# Tuning an antibody Fv against trafficking protein particle complex subunit 3

The target is trafficking protein particle complex subunit 3: MSRQANRGTESKKMSSELFTLTYGALVTQLCKDYENDEDVNKQLDKMGFNIGVRLIEDFLARSNVGRCHDFRETADVIAKVAFKMYLGITPSITNWSPAGDEFSLILENNPLVDFVELPDNHSSLIYSNLLCGVLRGALEMVQMAVEAKFVQDTLKGDGVTEIRMRFIRRIEDNLPAGEE

The starting Fv, with heavy (H:) and light (L:) chains each numbered sequentially, is: VH: EVQLVESGGGLVQPGGSLRLSCAASGFTFSKSEMNWVRQAPGKGLEWVGEISSKLLGSTTHYAESVKGRFTISRDDSKNSLYLQMNSLKTEDTAVYYCARNPVFRKIEGKWQPVESPWGQGTTVTVSS VL: DIVMTQTPLSLSVTPGQPASISCKSSQSLQLSNGRSQLNWVLQKPGQSPQRLIYEGSNRYSGVPDRFSGSGSGTDFTLKISRVEAEDVGVYYCMQERSPWTFGQGTKLEIK

Co-folded model of the target and the binder:
Amino acid sequence: MSRQANRGTESKKMSSELFTLTYGALVTQLCKDYENDEDVNKQLDKMGFNIGVRLIEDFLARSNVGRCHDFRETADVIAKVAFKMYLGITPSITNWSPAGDEFSLILENNPLVDFVELPDNHSSLIYSNLLCGVLRGALEMVQMAVEAKFVQDTLKGDGVTEIRMRFIRRIEDNLPAGEE
Amino acid sequence: EVQLVESGGGLVQPGGSLRLSCAASGFTFSKSEMNWVRQAPGKGLEWVGEISSKLLGSTTHYAESVKGRFTISRDDSKNSLYLQMNSLKTEDTAVYYCARNPVFRKIEGKWQPVESPWGQGTTVTVSS
Amino acid sequence: DIVMTQTPLSLSVTPGQPASISCKSSQSLQLSNGRSQLNWVLQKPGQSPQRLIYEGSNRYSGVPDRFSGSGSGTDFTLKISRVEAEDVGVYYCMQERSPWTFGQGTKLEIK
Repeated sequence: MSRQANRGTESKKMSSELFTLTYGALVTQLCKDYENDEDVNKQLDKMGFNIGVRLIEDFLARSNVGRCHDFRETADVIAKVAFKMYLGITPSITNWSPAGDEFSLILENNPLVDFVELPDNHSSLIYSNLLCGVLRGALEMVQMAVEAKFVQDTLKGDGVTEIRMRFIRRIEDNLPAGEE
Repeated sequence: EVQLVESGGGLVQPGGSLRLSCAASGFTFSKSEMNWVRQAPGKGLEWVGEISSKLLGSTTHYAESVKGRFTISRDDSKNSLYLQMNSLKTEDTAVYYCARNPVFRKIEGKWQPVESPWGQGTTVTVSS
Repeated sequence: DIVMTQTPLSLSVTPGQPASISCKSSQSLQLSNGRSQLNWVLQKPGQSPQRLIYEGSNRYSGVPDRFSGSGSGTDFTLKISRVEAEDVGVYYCMQERSPWTFGQGTKLEIK
């Protein structure tokens, strides 16, 4: 049914665009509320963490993804299932460490920044830093402590947008948001 | 205060079946990954299998030597881990231990290991 | 599977003297931050295994400071600076990637 397919595709596109515009308004408000970009980056990370903690249950229910045996499987699930499901993109996975505990997600197209130009006075702002928080929060709910950070950003003039992921440890319990 | 207590061991004939239990306390069992490890008389430690947390679907993996004959399960409401052993062989004679995967907690900015003792073991003897 | 190889398999030591046990893995256990996923456990006679060392060199709570772990990558060492009677047992190195694998064990005895 081509009409139902169009409705599904257009519904996903409209939902993605509404989130992108809502996200832009959020970042704008944070820049007004906080004195410097570093504090804005921290708030985006914290908000992302809270979202990730709640999102993981929806993700596991919708994807039927089970336990990952290693960090390579985790990377595949993140890039090919999670990013596809929520943002409609499939980042590339590159730059594996020899130990298999670090990798990069390369986003050739970041939908969060489709309608965004950074003002000159926000050179330290990590506009999409919410994504790092979401990744950290979701993975902590499955007892994986990770580091996620942007190491390249097309909004700052880099050739690609890159998130570096590093496995830290398995943890005992899920931490509530804001206990740091 | 973390405790793991294995039970259900005994004497069984080759080809028989036996079910081991591991009672857990002092930690959040449903969020833990659990392992079975065995030790044949006079021999070293051998991993038998694992089961993931409830949230990750309680998926299981087994050593090749027991695959298809042993089944690991868990009952999170009873804080209990199980090992169902079928088609037992004399080489399955061992002391069986349960153990959780070591986990860490962040205390004052530093990662510290959480107490993760092994159980006391339960003895399985497979003999005619 | 990662193969863990211990040497020696048996060690007889005069009380008060040092002891050294070597463990070699078939693959590097070193993480990108320099930590190693190598553990040591002790099984005393008639007891279940007890954890001694995590991440190659860190003692678990309650482990005497005469025990020390060192090494990185594929080569690891457990040292006991002055062996005591209570140290008798079998020492295993192990790695806890799935599946867990253990060294063959090193039986420590008092001369």

All structures and outcomes here are computed, by predicting each complex and scoring its interface, and none is measured.

## 1. H:L55->R and L:Q37->L

What happens when arginine replaces a CDR-H2 leucine and leucine replaces a CDR-L1 glutamine? The mutant is a better predicted binder than the start and becomes the running best.

H:L55 rests against the target's L60 and V142 (target residues carry no prefix). Arginine still lies against L60, reaches L175, forms a salt bridge with E57 and hydrogen-bonds to the M141 backbone. Its long stem and charged tip seem to suit a hydrophobic helical patch with an acidic edge. Elsewhere, L:R97 gains a hydrogen bond to the A99 backbone and H:K31 loses one to Q143. Neither residue at L:37 makes a lasting contact, though that substitution may contribute indirectly.

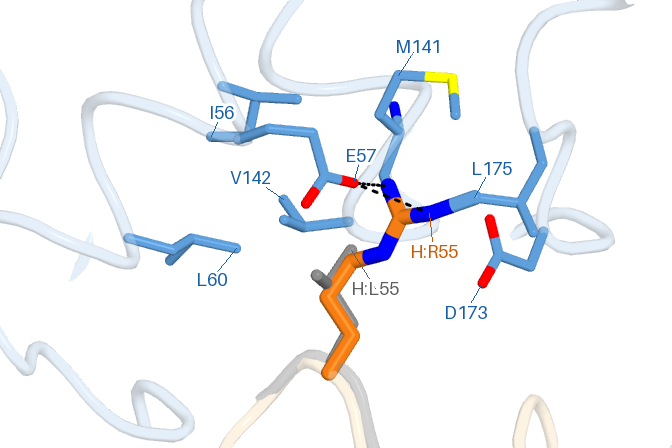
H:L55->R beside E57, L60, M141 and V142, with the old side chain in gray, the new one in orange and target residues in blue. In every panel, a dashed line is a polar contact in that particular model; the text follows the consensus of the predictions, so the two can differ.

## 2. H:R55->L and L:R35->Y

How does the design fare with leucine back at H:55 and tyrosine at L:35? It ranks far worse than the running best.

The substitutions remove the arginine that pairs with E57 and the one that lies along R169 and bonds to the I168 backbone. The mutant cannot be placed reliably on the target, so its new contacts are unknown.

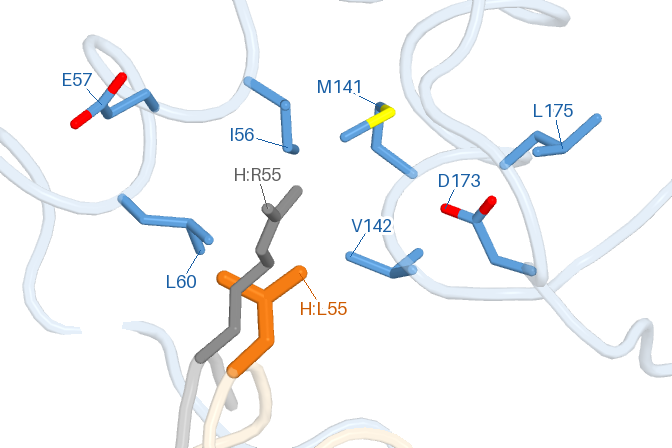
The site of H:R55->L, with target residues E57, L60 and M141.

## 3. L:S32->G and L:R35->F

What if CDR-L1 takes a glycine and a phenylalanine? The result is a much poorer predicted binder.

L:S32 hydrogen-bonds to S97 and D101 and sits against E102, whereas glycine keeps only the backbone bond to D101. Phenylalanine still leans on R169 but cannot replace arginine's bond to the I168 backbone. The missing polar contacts probably outweigh new packing of H:R55 on M141 and L:L31 on F167.

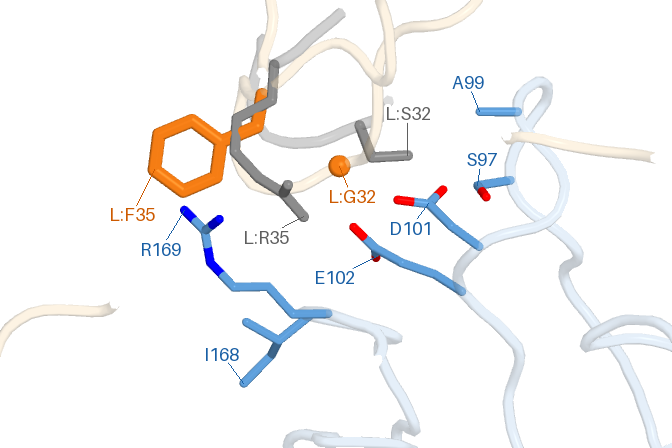
L:S32->G and L:R35->F near target residues S97, D101, I168 and R169.

## 4. H:R100->E and L:R97->L

Suppose a CDR-H3 arginine becomes glutamate and a CDR-L3 arginine becomes leucine: what follows? This mutant is far inferior by the score.

H:R100 only grazes E172, and glutamate makes no lasting contact, perhaps because the acids repel. Leucine at L:97 gives up the hydrogen bond to the A99 backbone. The H:R55 bridge to E57 and the L:S32 bond to S97 also disappear.

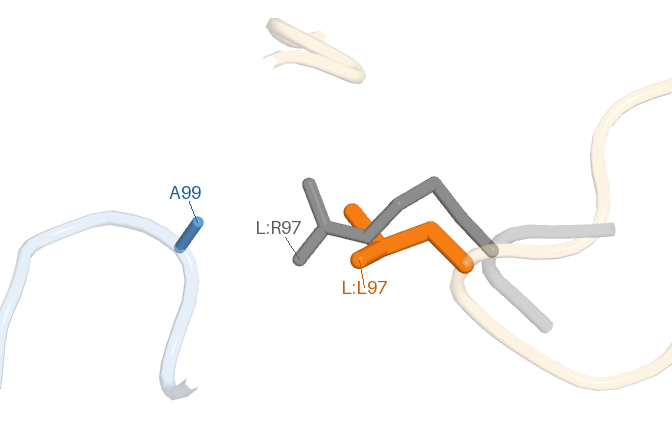
L:R97->L next to target residue A99.

## 5. H:P102->L and L:N33->K

What comes of leucine for a CDR-H3 proline, with lysine for a CDR-L1 asparagine? The mutant ranks better, and both substitutions join the running best.

L:N33 merely brushes D101 and R166, while lysine lies against R166 despite their shared positive charge. Neither residue at H:102 holds a target contact, but removing proline may let the loop settle differently. H:R55 gains packing on M141 and H:W111 on I168, while L:R97 loses its bond to A99. Either substitution could account for the improvement.

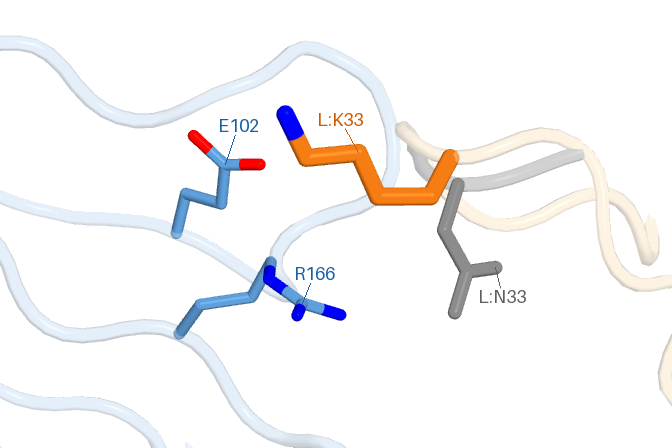
L:N33->K with target residues E102 and R166.

## 6. H:R55->L and L:R35->Y

How does the pair from mutant 2 behave on this new background? It gives a poorer predicted binder than the running best.

Here H:R55 bridges to both E57 and D173. Leucine keeps the packing on L60 and M141 but loses those bridges and the M141 backbone bond. Tyrosine preserves the L:35 contacts with I168 and R169, so H:55 is the likelier source of the decline.

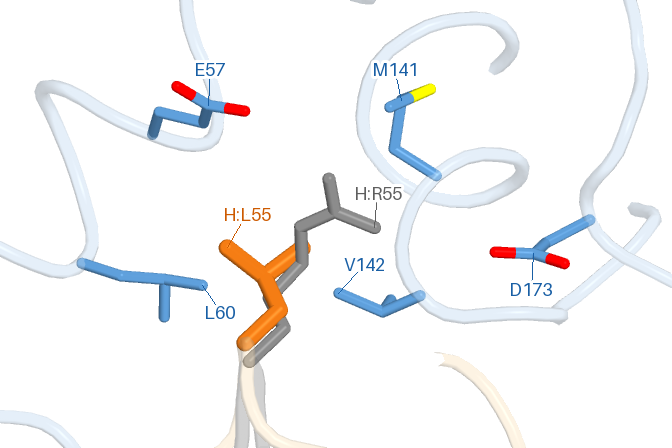
H:R55->L among target residues E57, L60, M141 and D173.

## 7. H:S53->N and L:E96->Y

What do asparagine in CDR-H2 and tyrosine in CDR-L3 do together? They make the design rank far worse.

H:S53 only skims Q143, and L:E96 has no persistent target contact. No dependable arrangement is predicted for the mutant, and the contacts do not explain so large a drop.

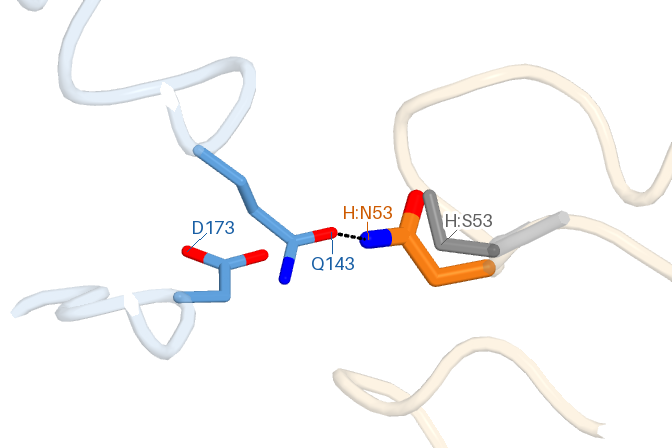
The site of H:S53->N, with target residues Q143 and D173.

## 8. H:R55->L and H:L102->P

What if the heavy chain returns to its starting sequence? By the score, the mutant is inferior.

Leucine touches V142 in place of arginine's salt bridges and broader packing. Proline at H:102 stays off the target, as leucine does, yet its neighbors change: H:R100 loses a salt bridge with E172 and H:V103 loses contact with R170. This would fit a role for H:102 in shaping CDR-H3.

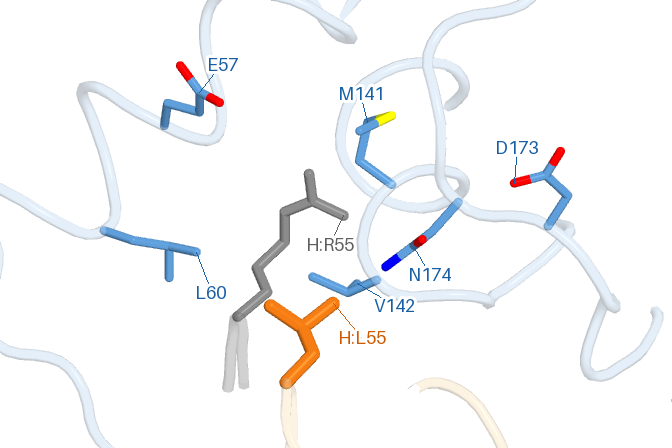
H:R55->L with target residues E57, V142 and D173.

## 9. H:K31->R and H:R55->L

Where does the design land with arginine in CDR-H1 and leucine at H:55? It ranks worse than the running best.

H:K31 lies against D173, whereas H:R31 makes a backbone hydrogen bond to Q143. Leucine at H:55 retains only the L60 contact. L:R97 re-engages A99, but that apparently does not make up for the lost bridges to E57 and D173.

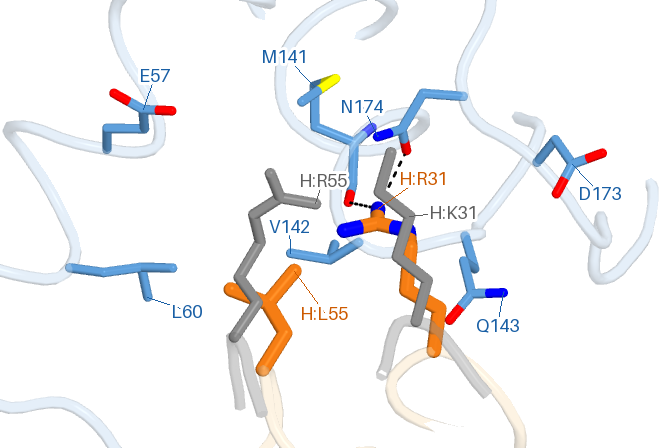
H:K31->R and H:R55->L near target residues E57, L60, Q143 and D173.

## 10. L:Q30->F and L:L31->E

How does CDR-L1 take to phenylalanine and glutamate side by side? The mutant is a poorer predicted binder.

L:30 hardly reaches A99 with either side chain. L:L31 rests on D101, but glutamate makes only glancing contacts there and along F167 to R169. L:S32 also loses its bond to S97. A negative charge beside D101 plausibly unsettles the loop.

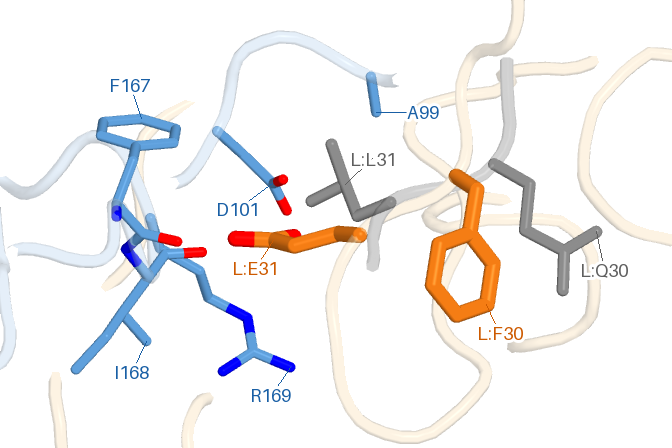
L:Q30->F and L:L31->E with target residues A99, D101 and F167.

## 11. H:R55->L and L:L31->F

What about phenylalanine at L:31, paired with leucine at H:55? This combination is far inferior by the score.

Leucine touches E57, L60 and M141 without arginine's polar bonds. Phenylalanine sits on F167 instead of D101, and neighboring L:S32 loses its bond to S97 and its backbone bond to D101. The ring may pull CDR-L1 out of position, adding to the losses in CDR-H2.

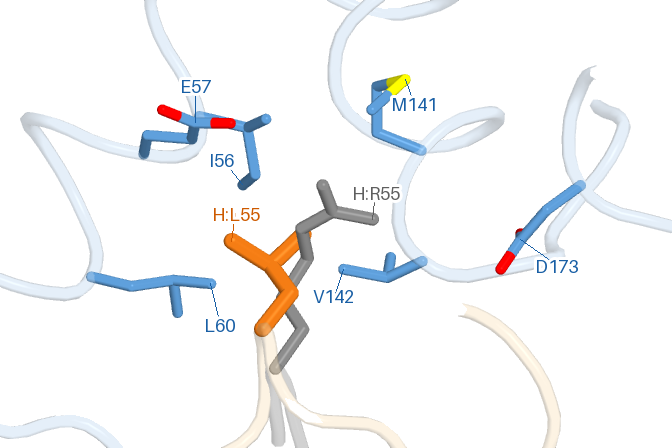
H:R55->L beside target residues I56, E57, L60 and M141.

## 12. H:S52->Y and H:R100->K

What is the effect of tyrosine for a CDR-H2 serine and lysine for a CDR-H3 arginine? The design ranks far worse.

Tyrosine contacts R67 as serine does, but the H:E50 salt bridge to R67 vanishes, possibly through crowding. Lysine keeps the charge at H:100 yet loses the E172 bridge, suggesting that arginine's reach or shape matters. H:R55 also lets go of E57 and the M141 backbone.

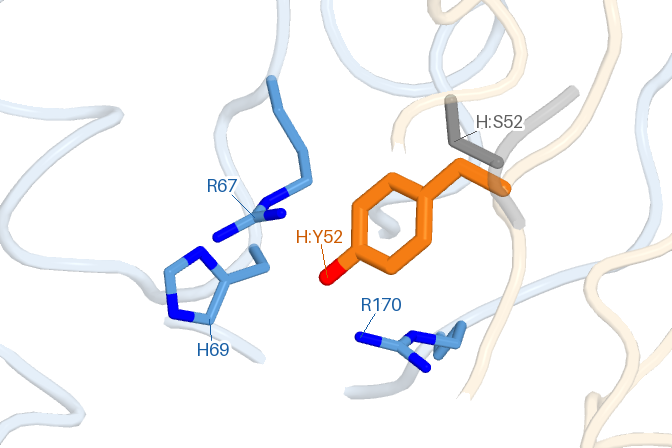
H:S52->Y with target residues R67, H69 and R170.

## 13. H:S52->Q and H:R100->H

And if the same positions take glutamine and histidine? A much poorer predicted binder results.

The modelled complex is too uncertain to show new contacts. Glutamine is larger than the serine beside R67, and histidine is shorter than the arginine that pairs with E172 and is usually neutral. The explanation for mutant 12 could therefore apply here too.

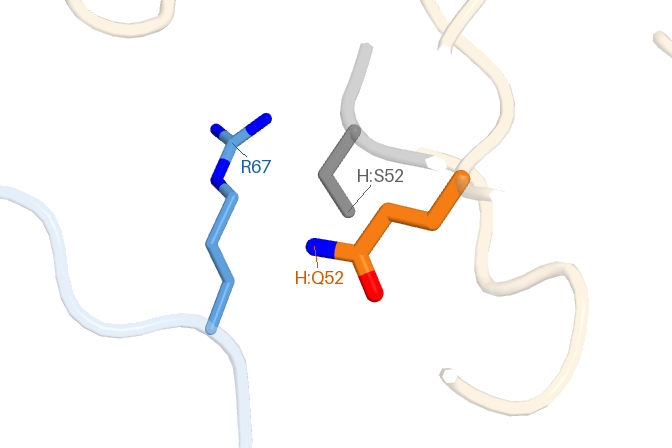
The site of H:S52->Q beside target residue R67.

## 14. H:R105->S and L:S32->R

What happens when CDR-H3 trades arginine for serine and CDR-L1 does the reverse? By the score, the mutant is far inferior.

Serine at H:105 scarcely reaches E172, so that salt bridge is gone. Arginine at L:32 abandons S97, D101 and E102 and ends up near the positively charged R166, which L:K33 no longer touches. Both substitutions remove polar contacts, and both probably contribute.

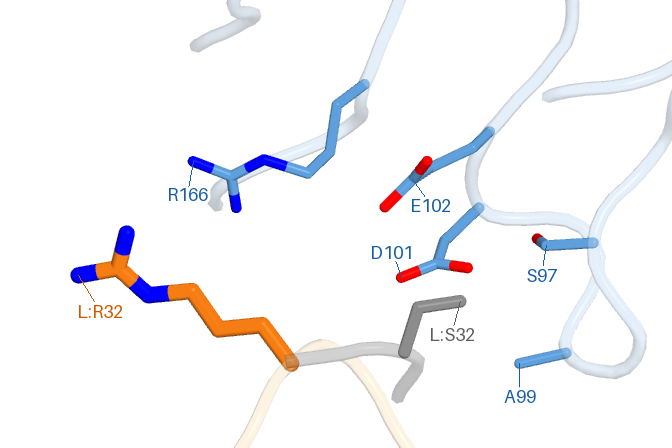
L:S32->R among target residues S97, D101, E102 and R166.

## 15. H:R55->L and H:V103->T

How does threonine in CDR-H3 fare alongside leucine at H:55? The mutant ranks worse.

Threonine keeps valine's packing along R170, I171 and E172 and adds a hydrogen bond to E172. Leucine, however, only brushes M141, leaving arginine's contacts unfilled. The bridges from H:E33 and H:E50 to R67 and from H:R105 to E172 also go. Any benefit of threonine is hidden by these losses.

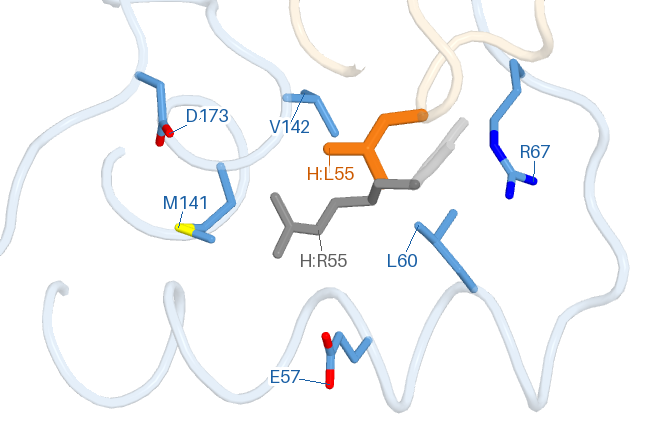
H:R55->L with target residues E57, R67, M141 and D173.

## 16. H:N101->G and H:W111->Y

What if CDR-H3 takes glycine for asparagine and tyrosine for tryptophan? The mutant is superior by the score and becomes the running best.

Tyrosine covers the same A145, I168, R169 and I171 surface as tryptophan, and H:R105 adds packing against E172. Neither residue at H:101 holds a target contact. A smaller ring or a more flexible backbone may help the loop fit, but the contacts change too little to say which.

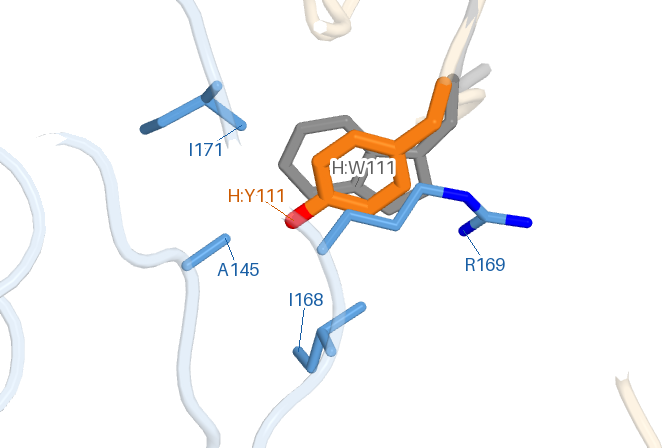
H:W111->Y against target residues A145, I168, R169 and I171.

## What this target wants from a binder

The best design overall is mutant 16: VH: EVQLVESGGGLVQPGGSLRLSCAASGFTFSKSEMNWVRQAPGKGLEWVGEISSKRLGSTTHYAESVKGRFTISRDDSKNSLYLQMNSLKTEDTAVYYCARGLVFRKIEGKYQPVESPWGQGTTVTVSS VL: DIVMTQTPLSLSVTPGQPASISCKSSQSLQLSKGRSLLNWVLQKPGQSPQRLIYEGSNRYSGVPDRFSGSGSGTDFTLKISRVEAEDVGVYYCMQERSPWTFGQGTKLEIK

It carries H:L55->R, H:N101->G, H:P102->L, H:W111->Y, L:N33->K and L:Q37->L. It is a far better predicted binder than the start, with a confidently modelled interface. The substitutions arrive in pairs, so their individual contributions remain inferences.

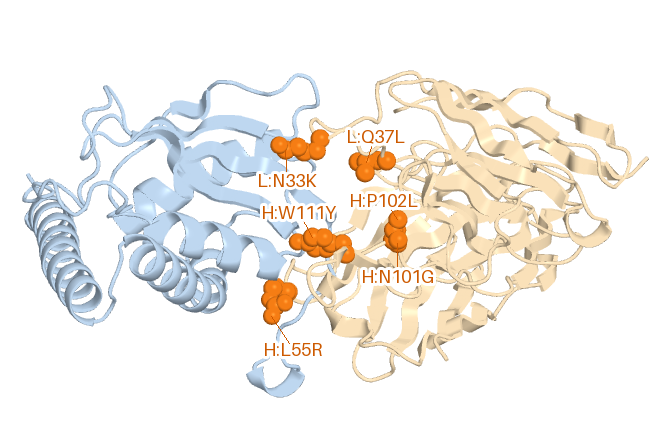
The whole final complex, with the target in pale blue, the binder in pale orange and side chains that differ from the start as orange spheres.

In the heavy chain, the predictions favor arginine at H:55, where it can lie across L60 and M141 while pairing with E57 and D173. Every mutant that restores leucine there ranks worse, though each carries another substitution. They also favor keeping acids at H:33 and H:50 opposite R67, a small residue at H:52, and arginines at H:100 and H:105 for E172. CDR-H3 covers the stretch from I168 to E172 with H:V103, H:F104 and an aromatic ring at H:111, and H:F104 adds backbone-to-backbone hydrogen bonds.

In the light chain, the predictions favor leucine at L:31 against D101 and serine at L:32 bonding to S97 and D101. The best design also keeps L:R35 as a hydrogen-bond donor to the I168 backbone and L:E55 as the partner of R169.

They disfavor larger residues at H:52, an acid or an aromatic ring at L:31, and substitutions that strip polar contacts from L:32 or the target's E172. Nearby like charges need not rule a design out, since L:K33 and L:R35 both rest against target arginines in the best one.